# Binder interface with an Amphimedon queenslandica Arf-GAP domain-containing protein

The target was an Arf-GAP domain-containing protein from Amphimedon queenslandica.

Target sequence, possibly a single domain: LSVGLEFLDVPGNDKCADCSSSNPKWASINLGILLCIDCSGLHRSLGVHISKVRSVTLDDWDVEHQKIMCSLGNSKVNKILEYDIPSHVRKPVPSSP

Starting binder: QNFPGVITALAAFLLSNPDPEKAAEELLKRVDELLKDVPDKELAKELKENFKNIIREIIKMSQ

Structure prediction before any mutation:
């Protein structure tokens, strides 16, 4: 059970940061975002130096990681990306480097 | 919908720019704006370092 994790209440964290799927149960603790299981798998494939994935329900959460998640969150992080670059570049091609 | 949108957008911004280091500085300015509302300033510095490391790794992967 993931009862008591404050960062679940941070604005935007009710939907996956990447695809908007409801009720994300995974997180990237260095990006400070919540992710659904499918998007978390894509993050894991990039390596821990890009994205450090944790399960909201299955992993233990130390205070430092919880502070990161509370300070950022999906809404804040997505604002960095609000400045559009060519939208044609944002294609969902997970296997195409 | 399948690839990580946040990472894809960061990579697209960084790698579509002919000067990736200049693009990185622009992203970090946006990170600074985001983090100035964080009351714990030591934590904000750590968070900025996290973004610096991610940006560096994305640029490194393109080389």
């Amino acid at each position: 059970l993931s009862v008591g994790l404050e960062f679940l209440d941070v604005p935007g964290n009710d939907k996956c940061a990447d695809c908007s799927s409801s009720n994300p149960k995974w997180a990237s603790i260095n990006l400070g975002i919540l992710l659904c299981i499918d998007c978390s798998g894509l993050h894991r494939s990039l390596g821990v130096h890009i994205s450090k994935v944790r399960s909201v329900t299955l992993d233990d959460w130390d205070v430092e990681h919880q502070k990161i998640m509370c300070s950022l969150g999906n809404s804040k992080v997505n604002k960095i990306l609000e400045y559009d670059i060519p939208s044609h570049v944002r294609k969902p091609v997970p296997s195409s480097p | 919908q399948n690839f990580p949108g946040v990472i894809t957008a960061l990579a697209a911004f960084l790698l579509s720019n002919p000067d990736p280091e200049k693009a990185a500085e622009e992203l970090l300015k946006r990170v600074d704006e985001l983090l100035k509302d964080v009351p714990d300033k030591e934590l904000a510095k750590e968070l900025k370092e996290n973004f610096k490391n991610i940006i560096r790794e994305i640029i490194k992967m393109s080389q």

All structures and outcomes here were predicted rather than measured, and real binding may differ.

## The surface around target L31, I80 and L81

The first variant, with binder changes N50→D/F51→W in helix 3, ranked higher than the start. N50 had rested against target N30, whereas D50 formed a salt bridge with target K52. The larger ring at 51 lay on target L31 instead of L72. Charge pairing, fuller packing or both may have helped. This variant became the template, the best design so far and the basis for further changes.

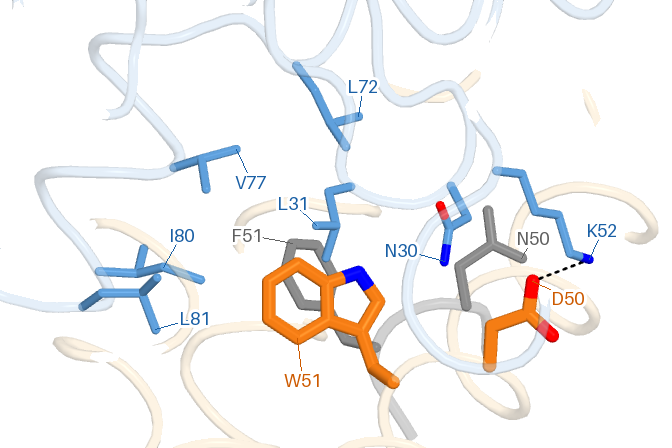
N50→D/F51→W, with old side chains in gray, new ones in orange, and target residues including L31, K52 and L72 in blue. Dashes in these pictures mark polar contacts in a single prediction; some don't hold up in repeat predictions, and the text doesn't count them.

With R30→L/D50→T, predicted affinity decreased sharply. In helix 2, R30 had hydrogen-bonded to the backbone of target I80 and paired with target E82, but leucine kept only the packing on target I80. T50 touched target N30 and lacked the salt bridge to target K52. Losing these polar links probably explained the drop.

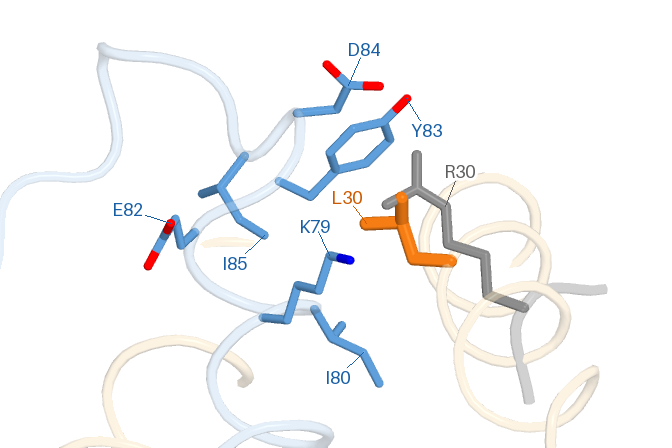
R30→L beside target I80, E82 and Y83.

F13→I/L35→F ranked about level with the template and was not kept. Both old residues had only grazed the target. I13 now lay against target L81, D84 and I85, and F35 against target L72, but the binder's N-terminal loop lost its packing on target L46, so gains and losses may have cancelled.

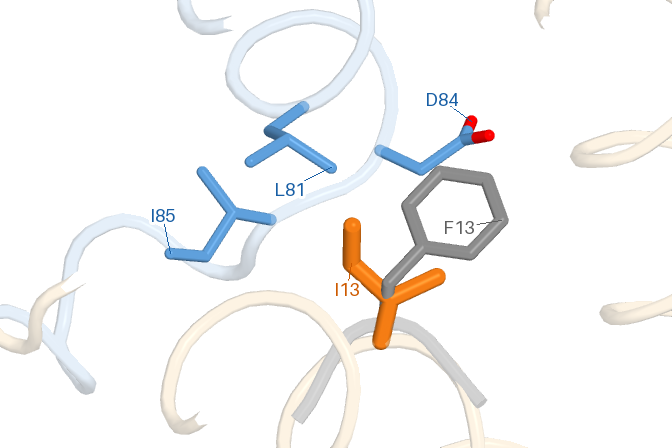
F13→I near target L81, D84 and I85, with the old binder laid onto the new pose.

## The binder's N-terminal end and helix 2

N2→D/P4→V/V6→F was expected to be a weaker binder. F6 retained the backbone hydrogen bond to target D18 and reached target L31, V77, N78 and L81. However, P4 had nestled against target L42, H43 and L46, while valine merely brushed target D18, a loss that may have outweighed the new packing. Position 2 made little contact in either form.

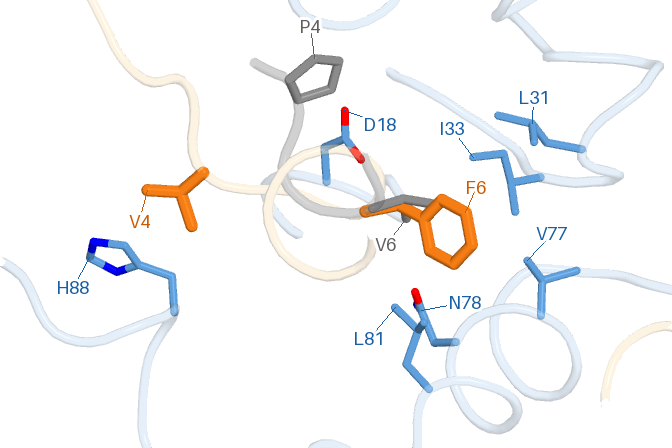
P4→V and V6→F among target D18, L31, I33, V77 and L81.

The modelled interface deteriorated greatly with R30→W/L34→V. Like leucine before it, W30 leaned on target I80 without arginine's hydrogen bond or salt bridge, which again suggested that packing could not replace them. V34 stayed on target L72 and exchanged target K76 for I80.

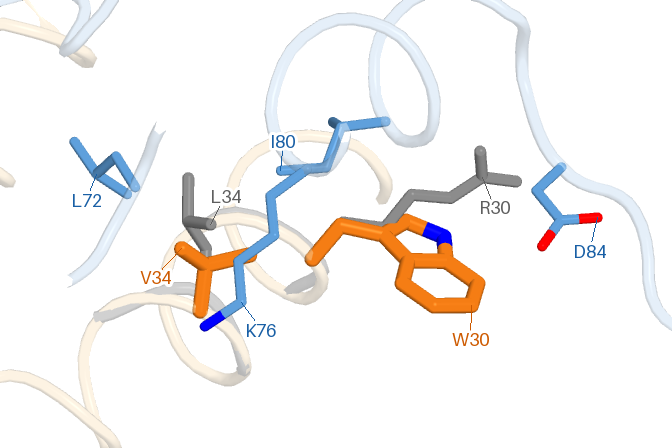
R30→W/L34→V near target L72, K76 and I80, with the old binder laid onto the new pose.

G5→A/E26→I/L27→I increased predicted affinity and became the template. A5 kept the backbone hydrogen bond to target D18 and added packing on target D18 and Y83. Alanine also favors a helix more than glycine does. Position 26 still had no stable contact, and position 27 still met target L81, so A5 was a plausible contributor, though it was not tested alone.

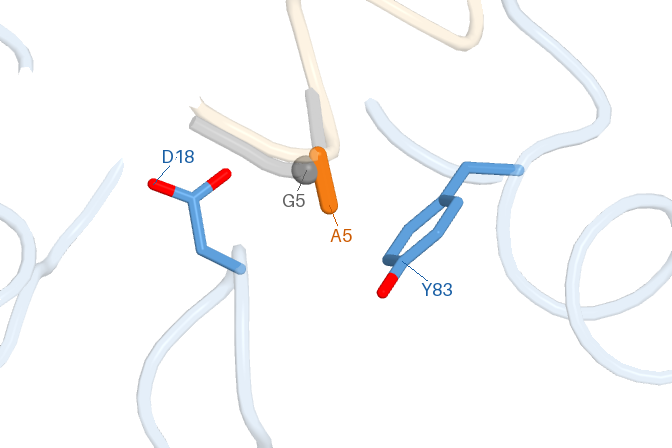
G5→A beside target D18 and Y83.

## Binder helices 1 and 3 around target N30 and I50

W51→F/E57→K ranked far lower than this template. Phenylalanine remained on target L31 but lacked the ring NH with which tryptophan had bonded to the backbone of target N30. K57 reversed a charge and kept target I50 while losing H49. The bond from binder R30 to target I80 also disappeared, leaving several possible causes.

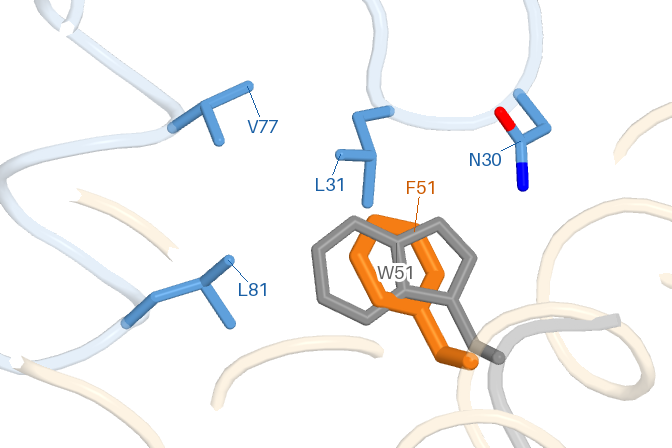
W51→F among target N30, L31, V77 and L81.

I7→W/D50→Q was expected to be a much weaker binder. W7 packed against target L46 and I50, which isoleucine had only skimmed. Q50 stayed beside target N30 but lost aspartate's hydrogen bond to it and the salt bridge to target K52. Those losses, or the added bulk at 7, may have been responsible.

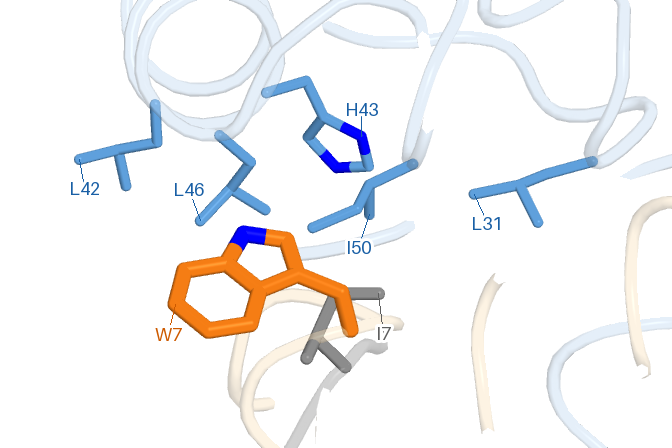
I7→W near target L31, H43, L46 and I50.

Predicted affinity decreased steeply with L10→V/I54→Y/E57→D. V10 no longer reached target L81, and D57 kept only a faint contact with target H49, where glutamate had lain across H49 and I50. Y54 still met target I50, but the whole binder shifted. The two shortened side chains may have lacked the necessary reach.

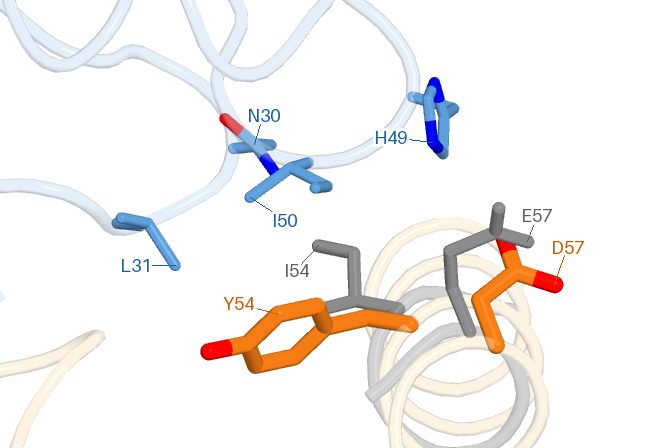
I54→Y and E57→D beside target N30, L31, H49 and I50.

With A5→V/I54→Q, the modelled interface deteriorated severely. V5 preserved the contacts with target D18 and traded target Y83 for P92. Q54 gave up isoleucine's packing on target I50 for glancing contacts. A polar side chain may have suited that partly hydrophobic patch poorly, and valine's lower helix propensity could also have mattered.

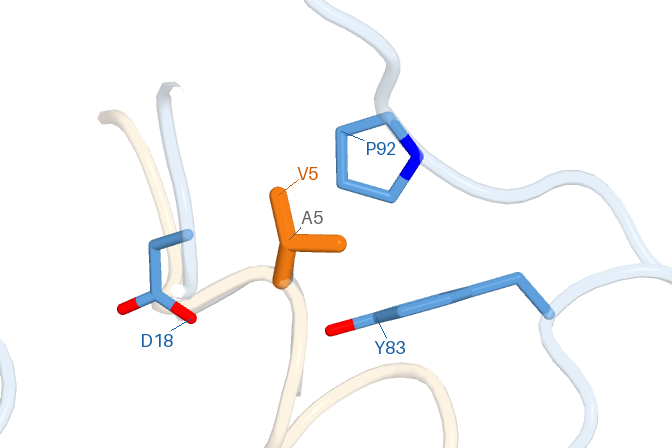
A5→V near target D18, Y83 and P92.

## The target's helical face and the binder's N-terminal end

L34→Q/L47→I ranked higher and was carried forward as the template. L34 had touched target L72, K76 and I80. Q34 lay along target K76, K79 and I80 and gained a backbone hydrogen bond with K76, perhaps because glutamine suited this lysine-lined edge. I47 kept target I68 and added L72, while binder I27 and V31 settled onto target I80. The two changes could not be credited separately.

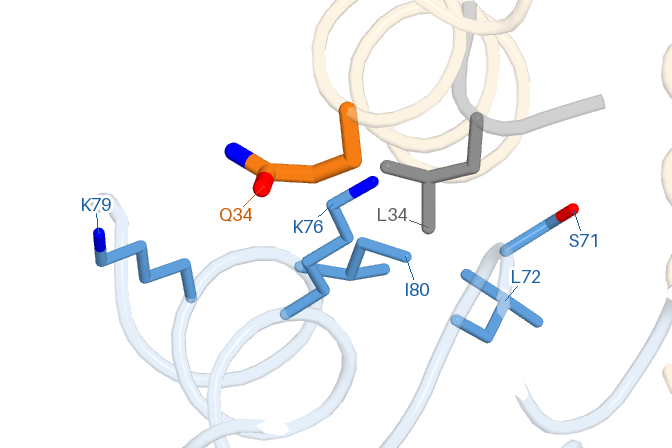
L34→Q among target L72, K76, K79 and I80.

P4→H/L43→Q decreased predicted affinity. H4 retained target L46 but lost L42 and H43, echoing the earlier replacement of this proline. Q43 met target K67 and I68 just as leucine had, so the clearer loss of contact was at position 4, although greater polarity at 43 might have contributed.

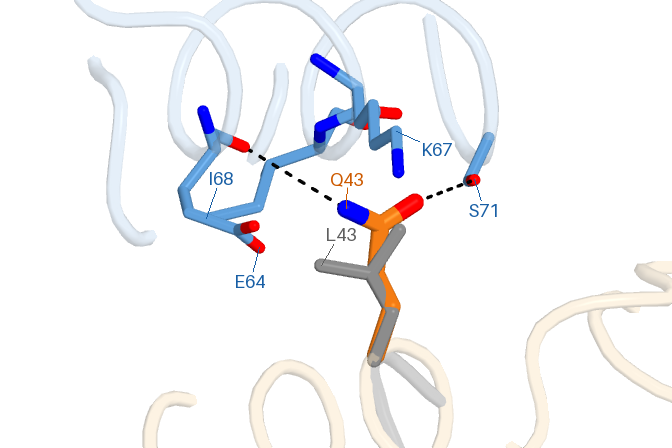
L43→Q beside target E64, K67, I68 and S71.

The helix 1 variant V6→I/L10→N ranked far lower. Local contacts explained little: I6 exchanged packing on target A17 for D18, and N10 still touched target L81. Placing an amide against that leucine may have been costly. Elsewhere, binder W51 lost its hydrogen bond, which in this template went to the backbone of target L31.

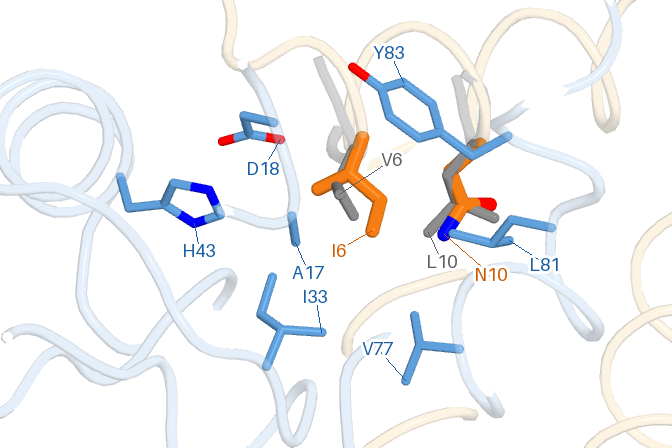
V6→I/L10→N near target A17, D18, I33 and L81.

V38→S/I47→H was expected to be a far weaker binder. Serine lost the loop's contact with target S71. H47 kept target I68 and L72 and added a hydrogen bond to the backbone of target N30, which may not have repaid the cost of a polar ring among hydrophobic side chains.

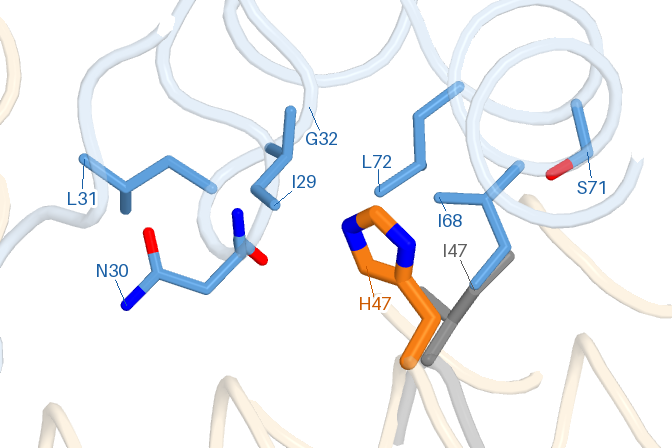
I47→H among target N30, I68 and L72.

R30→L/I47→L caused a large decrease in predicted affinity. Both positions kept their packing partners, target I80 and Y83 for 30 and target I68 and L72 for 47. However, L30 could not make arginine's hydrogen bond to the backbone of target I80. This again implicated R30, though it was never changed alone.

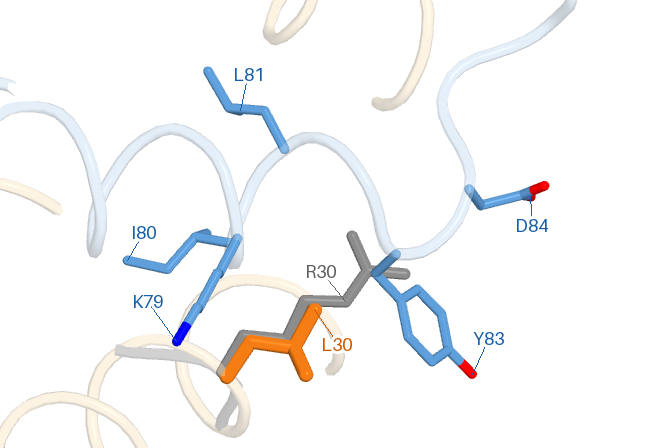
R30→L beside target K79, I80 and Y83.

The modelled interface deteriorated markedly with L10→F/I47→R/D50→S. F10 added target L31 to its contact with L81, R47 bonded to the backbone of target I29 and N30, and S50 bonded to that of N30. Yet position 47 left target L72, the binder shifted, and W51 lost its bond to target L31. Accommodating a long, charged residue at 47 may have disrupted the fit.

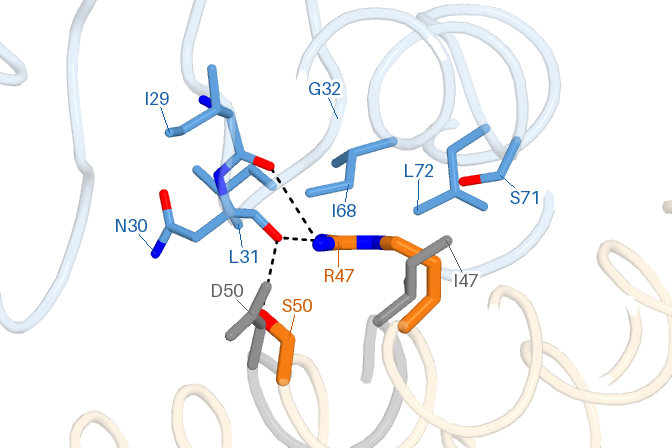
I47→R and D50→S near target I29, N30, I68 and L72.

The loop variant F3→Q/D40→P ranked lower. F3 had rested on target L46, which glutamine scarcely reached. P40 met target E64, replacing aspartate's marginal contact with target K67. The binder moved and its I7 came off target L46 and I50, suggesting a loosened hold on that hydrophobic patch.

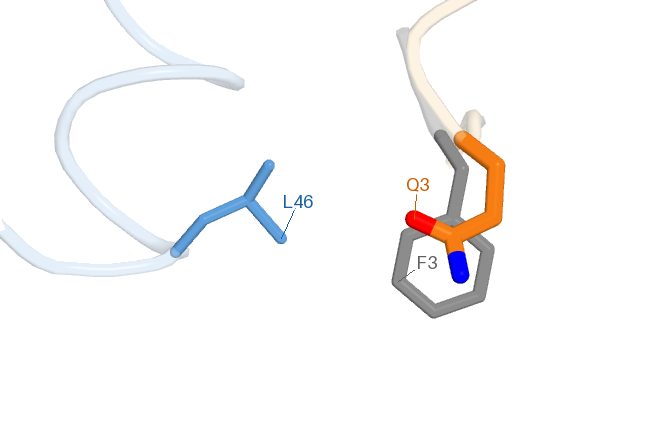
F3→Q beside target L46.

## The whole interface

The best design combined G5→A/E26→I/L27→I/L34→Q/L47→I/N50→D/F51→W. It ranked far higher than the start, and its interface was predicted with confidence.

Final binder: QNFPAVITALAAFLLSNPDPEKAAEIILKRVDEQLKDVPDKELAKEIKEDWKNIIREIIKMSQ

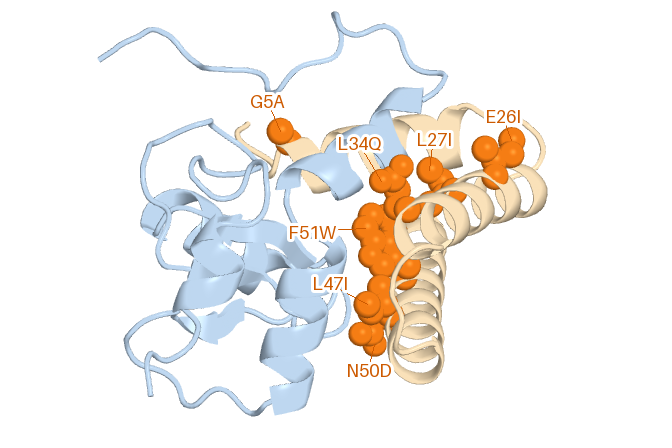
The final complex, with the target in pale blue, the binder in pale orange and side chains that differ from the start as orange spheres.

The predictions favored hydrophobic packing supported by hydrogen bonds to the target backbone, although roles were inferred from changes made in groups. At the N-terminal end, they favored F3, P4 and I7 around target L46, a small A5 at target D18, and aliphatic V6 and L10 against target L81. In helix 2, they favored R30 bonding to target I80 and a polar Q34 beside target K76.

In helix 3, the preference was for aliphatic residues at 43 and 47 against target I68, W51 for both packing and hydrogen bonding at target L31, and I54 and E57 along target L31, H49 and I50. D50 was also preferred, although its salt bridge was absent from the final model.

Variants ranked lower when they replaced P4, R30, D50 or W51, shortened residues 10 and 57, or put polar side chains at 3, 10, 38, 43, 47 or 54. Extra bulk or new hydrogen bonds did not reliably raise predicted affinity when established contacts were lost.